# Shaping a helical minibinder against MraZ

The starting design is an 89-residue minibinder with four helices, set against the transcriptional regulator MraZ from Hyphomonadaceae. All structures and binding outcomes here are computed, and none is measured.

Target: MFLSTIEGSIDARGRVLVPNSFRAALEGASKFFLYPIAEGGGCLEGGGTQLMDGYRKIFSNLHPNDVHRRANVMAIFSNGSEVSMDQAGRANLPAALLAEAGIEKELLFVGAMDRFQIWNPDRFADYRKQMAEHAANNPDALAVPFYQSLGNSGQGGQS

Starting binder: SNFFEFLFELAFFADDEEFRRRFQEFVDAFKEQFDAFDAELDSDDESEEDAFKKFYSSFSDDQADEFADFLPAFKDFLEEFLEEFGLSQ

Co-folded model of the target and the binder:
């Protein structure tokens, strides 16, 4: 499971050290898959074979008329790359992916449980600020409906 | 897109490893309810308020207690996160 936010940097050879905890979450694999996503003005998302097998299952189960979802899953496969780690855990990130994410040297590894993301630090900070601004508009959204539910049912739910 | 998706993103990107771990354990305990909520909101006919009512009414008494114990921890986390950006009230 990928849980931490960890700083890294691209070295002179274009490689980055993948954090030990993230390599452990890849369960000894020497490779991971990495693809761009539009979140926060652009970042990278990645994971192991379990993640990619999940996307293959999603795609195979989508109705042909579901044009948006099919296109999104196909973009993961068509825009993504398999990335190898060396014995020390360094990975050479494809230049096209780094450009999509606006990464020149400094980056963040961000755990997202079954997957991880790689961010330009300034984009991540801006994204966190946008999330905080959105949350400030809805500070009680979970509590009010929940406590209303308890007052109505008390002894068991209806669906 | 929906409020729970926003909360999941907030929990993952708020740079608090211990809270992310606690939030994941909470999500795992309610996974079927969250999956059902997402399915309800994929329908154009379902309001978010009605989906919330179905979600909360599906809880057992033990789940309702567990959710109620989680809410103060989430509120404390949210206040700290908002204070980082000068948005706390």
């Amino acid at each position: 499971m990928f849980l931490s936010t960890i700083e890294g940097s691209i070295d002179a050879r274009g490689r980055v050290l993948v954090p030990n905890s993230f390599r452990a979450a890849l369960e000894g694999a020497s490779k991971f898959f990495l693809y761009p996503i539009a979140e926060g003005g652009g970042c990278l998302e990645g994971g192991g074979t379990q993640l990619m097998d999940g996307y293959r299952k999603i795609f195979s189960n989508l109705h042909p008329n579901d044009v948006h979802r099919r296109a999104n899953v196909m973009a993961i496969f068509s825009n993504g790359s398999e990335v190898s780690m060396d014995q020390a855990g360094r990975a050479n990130l494809p230049a096209a992916l780094l450009a999509e994410a606006g990464i020149e040297k400094e980056l963040l590894f961000v755990g997202a449980m079954d997957r991880f993301q790689i961010w330009n630090p300034d984009r991540f900070a801006d994204y966190r600020k946008q999330m905080a601004e959105h949350a400030a508009n809805n500070p009680d959204a979970l509590a009010v409906p929940f406590y209303q539910s308890l007052g109505n049912s008390g002894q068991g739910g209806q669906s | 897109s929906n409020f729970f998706e926003f909360l999941f993103e907030l929990a993952f990107f708020a740079d608090d490893e211990e809270f992310r771990r606690r939030f994941q354990e909470f999500v795992d305990a309610f996974k079927e309810q969250f999956d059902a909520f997402d399915a309800e909101l994929d329908s154009d006919d379902e309001s978010e308020e009605d989906a919330f009512k179905k979600f909360y009414s599906s809880f057992s008494d033990d789940q309702a207690d567990e959710f109620a114990d989680f809410l103060p921890a989430f509120k404390d986390f949210l206040e700290e996160f908002l204070e980082e950006f000068g948005l706390s009230q």

The binder's first and fourth helices lay hydrophobic side chains along the target's helical stretch from Phe124 to Phe146. Its second helix meets the target's N-terminus and Met113, while its third lies near target Pro145. Each round is compared with the reference, the best design up to that point.

## Round 1: F3S, F13L, L71M

This variant is a keeper, predicted to bind better, and becomes the reference. Binder Leu13 retains phenylalanine's contacts with target Phe124, Tyr127 and Met131 and adds packing against Arg128. Binder position 3 trades target Ala141 and Leu142 for Pro145, while Met71 reaches target Tyr147 as well as Phe146. The whole pose shifts, and no single mutation can be credited.

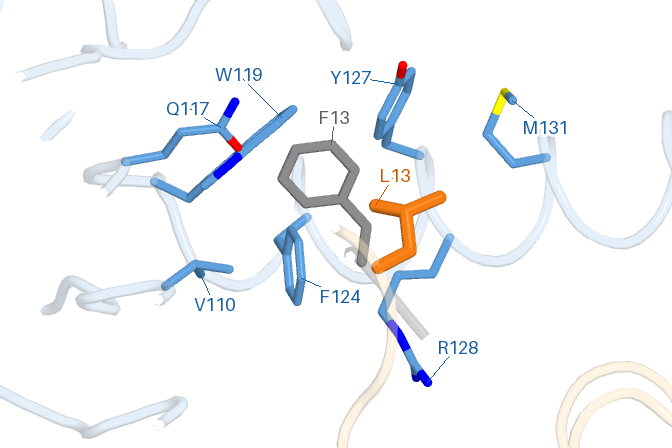
F13L near target Phe124, Tyr127, Arg128 and Met131, with the old side chain gray, the new one orange and target residues blue. Only one of the repeated predictions is pictured each time, with dashes for its possible hydrogen bonds; the description keeps to bonds found in a majority of the models.

## Round 2: L7M

Judged against the reference, the modelled hold is firmer, and L7M is carried forward. In the binder's first helix, Leu7 rests against target Leu142, Pro145 and Phe146, whereas Met7 only grazes Leu142. The contacts do not explain the gain, though flexible methionine may permit the accompanying shift in pose.

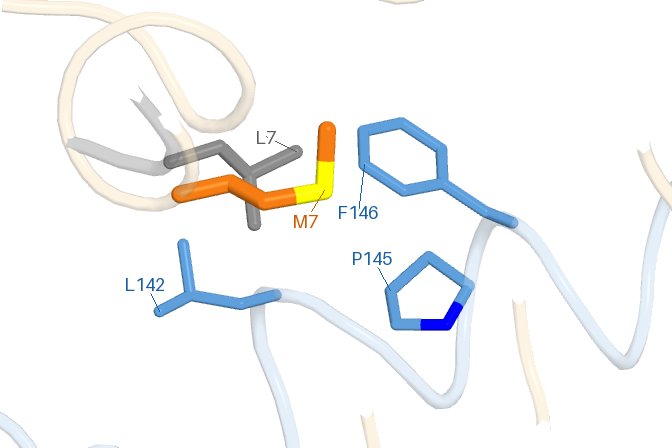
L7M beside target Leu142, Pro145 and Phe146.

## Round 3: R20K

R20K leaves predicted binding about where it was and is not kept. In the binder's second helix, Arg20 hydrogen-bonds to target Thr5 and the backbone of Leu3 and Ser4. Lysine bonds to the backbone of target Gly111 instead and touches Met113, apparently an even exchange.

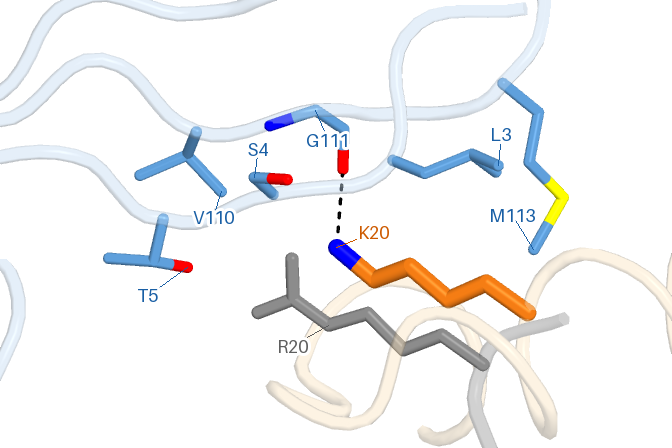
R20K among target Leu3, Ser4, Thr5, Gly111 and Met113.

## Round 4: R20N, V27M, F52V, L78Y

This variant is likely a far poorer binder and is discarded. It cannot be placed reliably, so its contacts are unknown. Asparagine may be too short to replace binder Arg20's hydrogen bonds, and valine too small to replace Phe52 against target Phe146, but the enlargements at 27 and 78 could also be responsible.

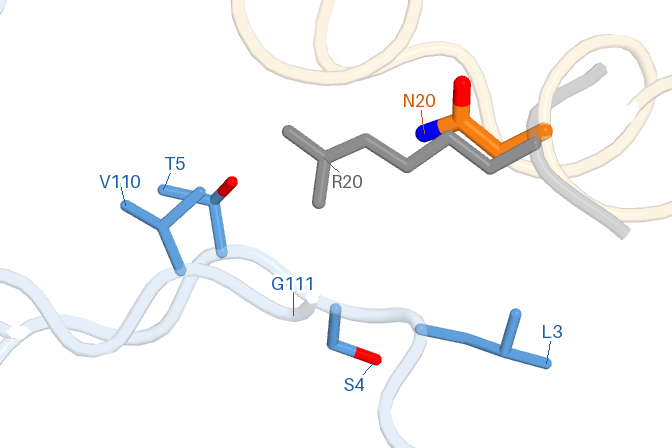
R20N, overlaid on the earlier pose, near target Leu3, Ser4 and Thr5.

## Round 5: D15Y, F67H, F85L

This variant is dropped, with much worse predicted binding and no dependable pose. In the reference, binder Phe85 covers target Arg128, Lys129 and Ala132, while Asp15 and Phe67 make little or no contact. Losing the ring at 85 is a plausible cause, although the other mutations might disturb the binder's fold.

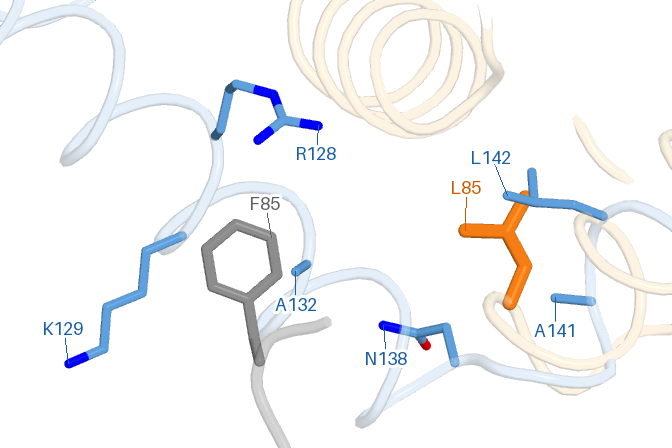
F85L, overlaid on the earlier pose, near target Arg128, Lys129 and Ala132.

## Round 6: F6Y, Q24K, F37Y, F67Y

The computed grip is firmer, and all four mutations enter the reference. Binder Tyr6 stays against target His134 and Leu142 while adding hydrogen bonds to His134 and the Ala135 backbone. Binder Tyr67, previously without steady contact, bonds to the backbone of target Pro145. Lys24 keeps glutamine's partners, and Tyr37 just brushes target Val144. The new hydroxyl groups may explain the gain, but the pose also moves and no mutation is isolated.

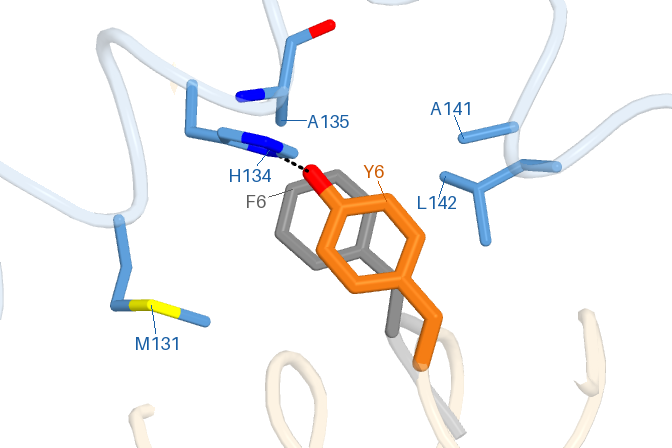
F6Y among target Met131, His134, Ala135, Ala141 and Leu142.

## Round 7: Y6F, F23D, F81L

These mutations shift predicted binding sharply for the worse, leave the pose uncertain and are rejected. Binder position 6 loses its hydroxyl, though earlier references tolerated phenylalanine there. Likelier causes are the charge replacing binder Phe23 beside target Met113 and the loss of the Phe81 ring from target Arg128 and Ala132.

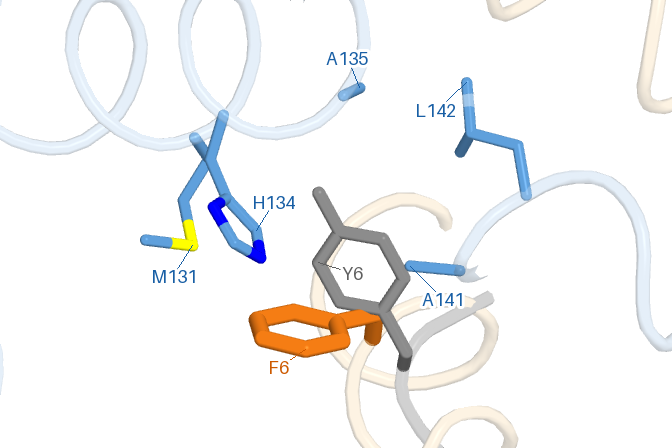
Y6F beside target His134, Ala135, Ala141 and Leu142.

## Round 8: E49G, M71F, F85L

The model suggests a far poorer binder with no trustworthy placement, so the reference stands. Glycine removes binder Glu49's hydrogen bond to target Tyr147 and may loosen the third helix. Phenylalanine could crowd target Pro145 and Phe146, where binder Met71 fits. F85L again accompanies a large loss, which is suggestive but does not isolate it.

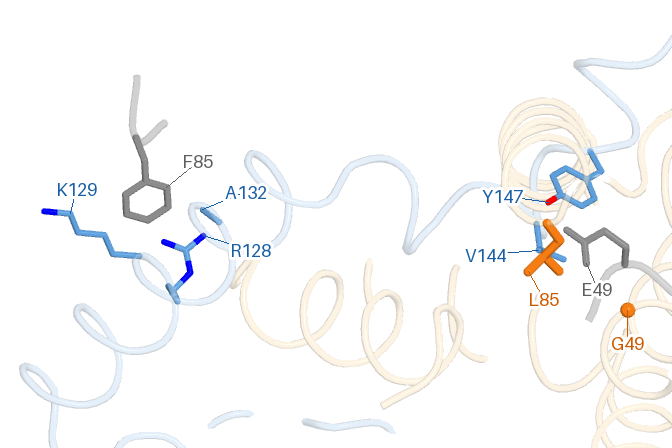
F85L and E49G, overlaid on the earlier pose, near target Arg128, Lys129, Ala132 and Tyr147.

## Round 9: R20K

On the updated reference, R20K brings no predicted gain or loss and is set aside. Binder Lys20 again swaps arginine's hydrogen bonds for one to the target Gly111 backbone, while staying against Leu3. Either long, positive side chain seems to suit this site.

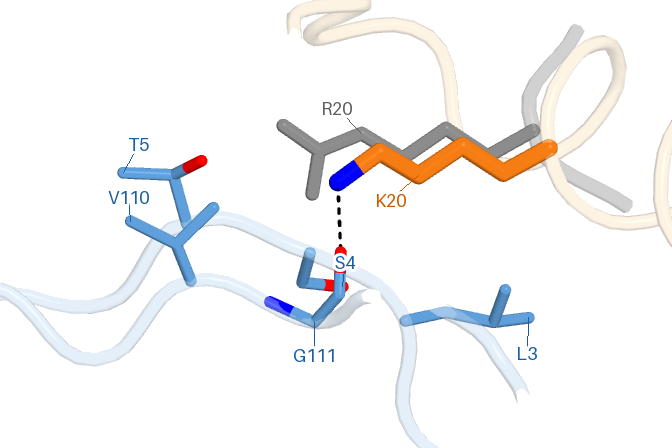
R20K near target Leu3, Thr5 and Gly111.

## Round 10: R21Y, K24V, E48M, Y56S

The modelled hold is much looser, and the variant is dropped. Binder Tyr21 and Val24 keep their predecessors' partners at the target's N-terminus. In the third helix, however, Met48 loses target Val144 and Ser56 loses Gln148. Binder Ser3 and Phe4 also leave target Pro145, so the damage may center on that end of the interface.

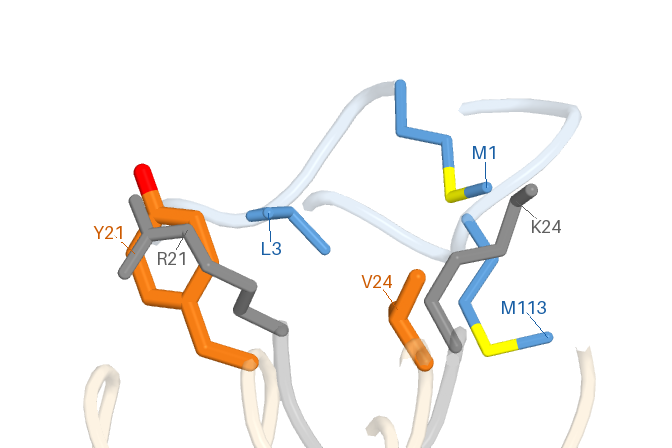
K24V and R21Y beside target Met1, Leu3 and Met113.

## Round 11: A68E

A68E leaves computed binding essentially unchanged and is not adopted. Neither alanine nor glutamate at this position in the binder's fourth helix makes steady target contact, which probably explains the tolerance.

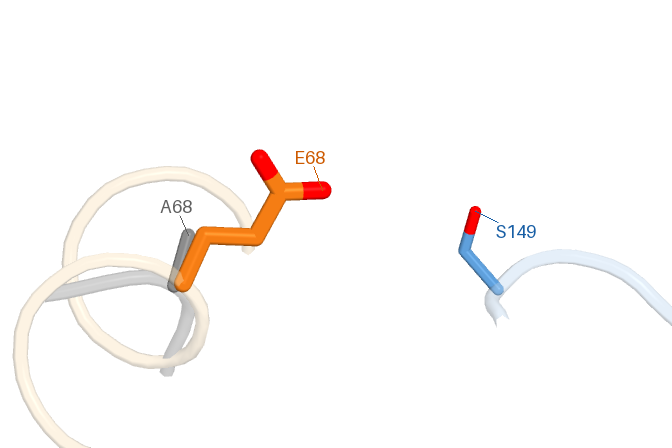
A68E with target Ser149.

## Round 12: E9P

E9P likely makes a far poorer binder and is rejected. Binder Glu9 only skims target Met131, and proline only skims Glu39 and Tyr127. Proline lacks the backbone NH that a helix needs, however, and probably distorts the first helix. Consistent with this, the pose shifts and binder Tyr6 loses its hydrogen bond to target Ala135.

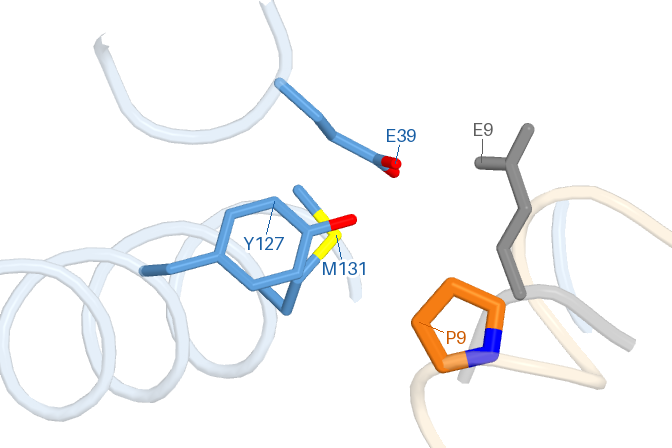
E9P near target Glu39, Tyr127 and Met131.

## Round 13: L13F, E17I, K75Q, F81Q

This variant is discarded, as it is predicted to bind far worse and has no reliable pose. Binder Phe13 was accommodated in the starting design. Isoleucine, though, cannot reproduce binder Glu17's hydrogen bond to target Ser4, and glutamines replace Lys75 against target Phe146 and Phe81 against Arg128 and Ala132. Any of these could contribute.

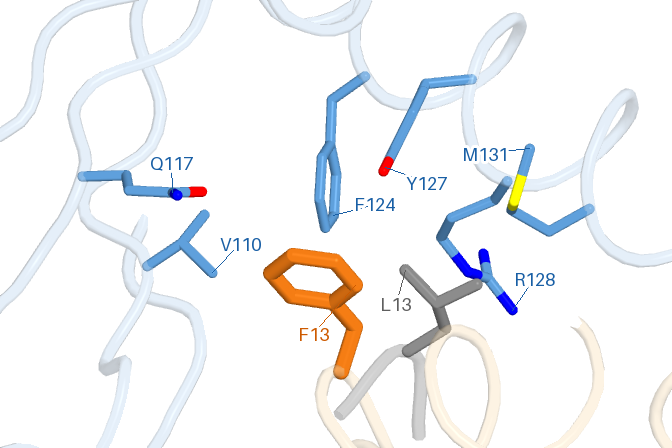
L13F among target Phe124, Tyr127, Arg128 and Met131.

## Round 14: F12L, R20K, E49K

The predicted hold is firmer, and this variant becomes the reference. Binder Leu12 keeps contact with target Ala112 and Met113, while Lys49 stays against target Tyr147 without glutamate's hydrogen bond. Lys20 bonds to target Gly111, and binder Asp15 forms a salt bridge with target Arg128, but both also appeared with R20K alone, which was neutral. The gain therefore probably involves F12L, E49K or the combination, though the contacts do not show how.

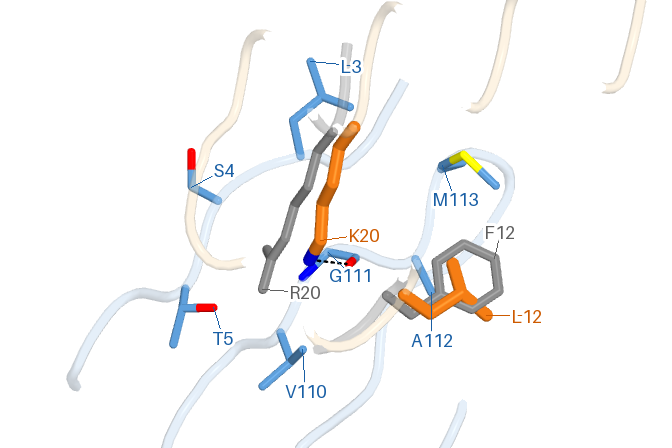
R20K and F12L near target Leu3, Gly111, Ala112 and Met113.

## Round 15: A64R, Y67H, L87S

These mutations move predicted binding steeply downward, with no credible pose, and are not kept. Histidine may fall short of binder Tyr67's hydrogen bond to target Pro145. Serine removes binder Leu87's hydrophobic cover from target Ala132, Glu133 and Ala136. Ala64 had no steady contact, and the three effects cannot be separated.

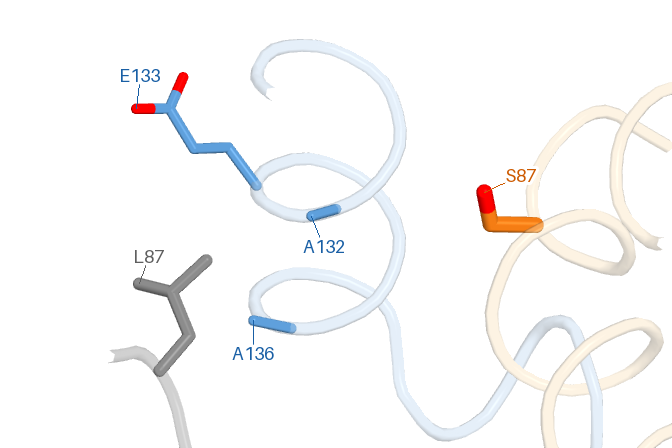
L87S, overlaid on the earlier pose, near target Ala132, Glu133 and Ala136.

## Round 16: F81V

F81V alone likely gives a far poorer binder and is rejected. Binder Phe81 lies against target Arg128 and Ala132, whereas valine only grazes Ala132. Binder Leu13 also loses target Phe124. The large ring appears to fill space and support neighboring contacts, consistent with the losses in variants carrying leucine or glutamine here.

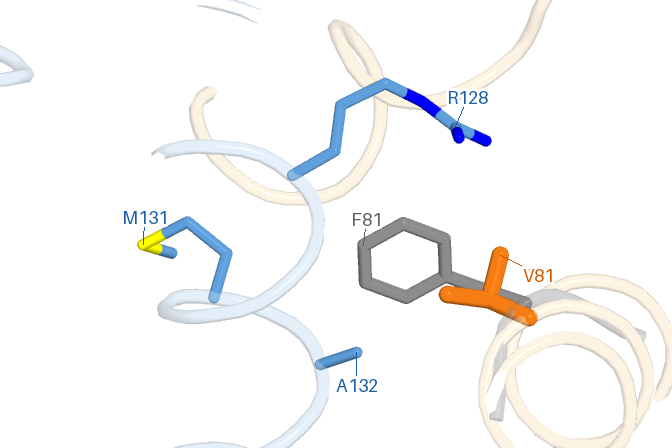
F81V beside target Arg128, Met131 and Ala132.

## Round 17: K24Y

K24Y is a keeper, predicted to bind better. Binder Lys24 touches target Met1 and Met113. Tyrosine retains these, extends to Leu3, Gly111 and Ala112, and hydrogen-bonds to the Gly111 backbone. A broad ring with a polar tip seems well matched to this nonpolar patch with accessible backbone.

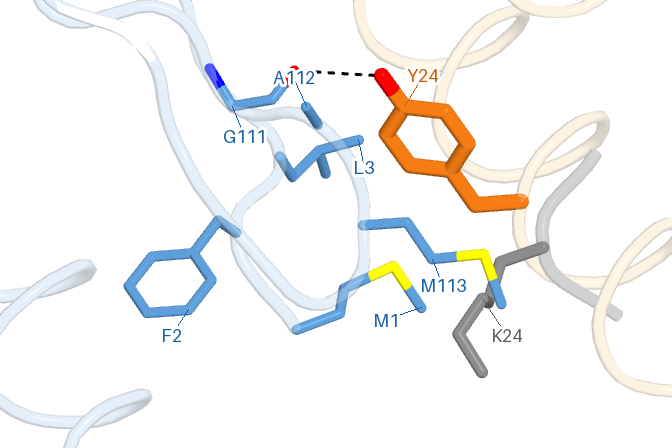
K24Y among target Met1, Leu3, Gly111, Ala112 and Met113.

## What the target asks of a binder

The round 17 variant is the best overall, with a confidently modelled interface and far better predicted binding than the start. It carries F3S, F6Y, L7M, F12L, F13L, R20K, Q24Y, F37Y, E49K, F67Y and L71M.

Final binder: SNSFEYMFELALLADDEEFKRRFYEFVDAFKEQFDAYDAELDSDDESEKDAFKKFYSSFSDDQADEYADFMPAFKDFLEEFLEEFGLSQ

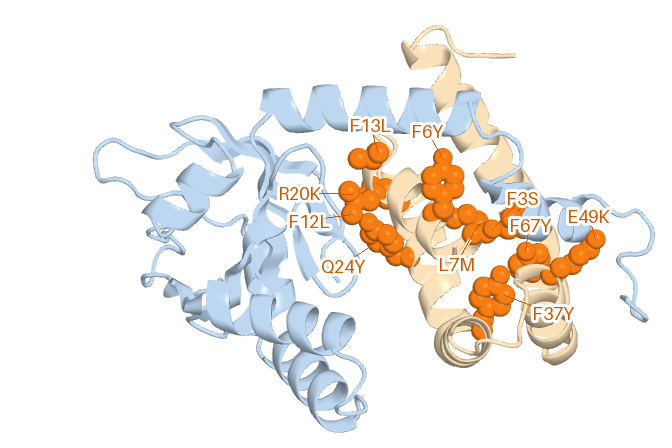
The final complex, with the target pale blue, the binder pale orange and side chains that differ from the start as orange spheres.

The predictions favor hydrophobic cover along the target's Phe124 to Ala136 stretch. Binder Phe81 has the clearest support, with Leu13, Phe85 and Leu87 alongside it and Asp15 and Glu84 pairing with target Arg128. Near target Leu142 and Pro145, they favor methionine at binder position 7.

They also favor tyrosine where a ring can both pack and hydrogen-bond, most clearly at binder position 24. Tyr6 and Tyr67 form similar bonds, though their benefit is shown only within a group. Position 20 accepts arginine or lysine against the target's backbone.

The changes to avoid, by these predictions, are shrinking Phe81 and putting proline into the first helix. On weaker evidence from combined mutations, it is also prudent not to trim Phe85 or Leu87, or to place a charge at Phe23.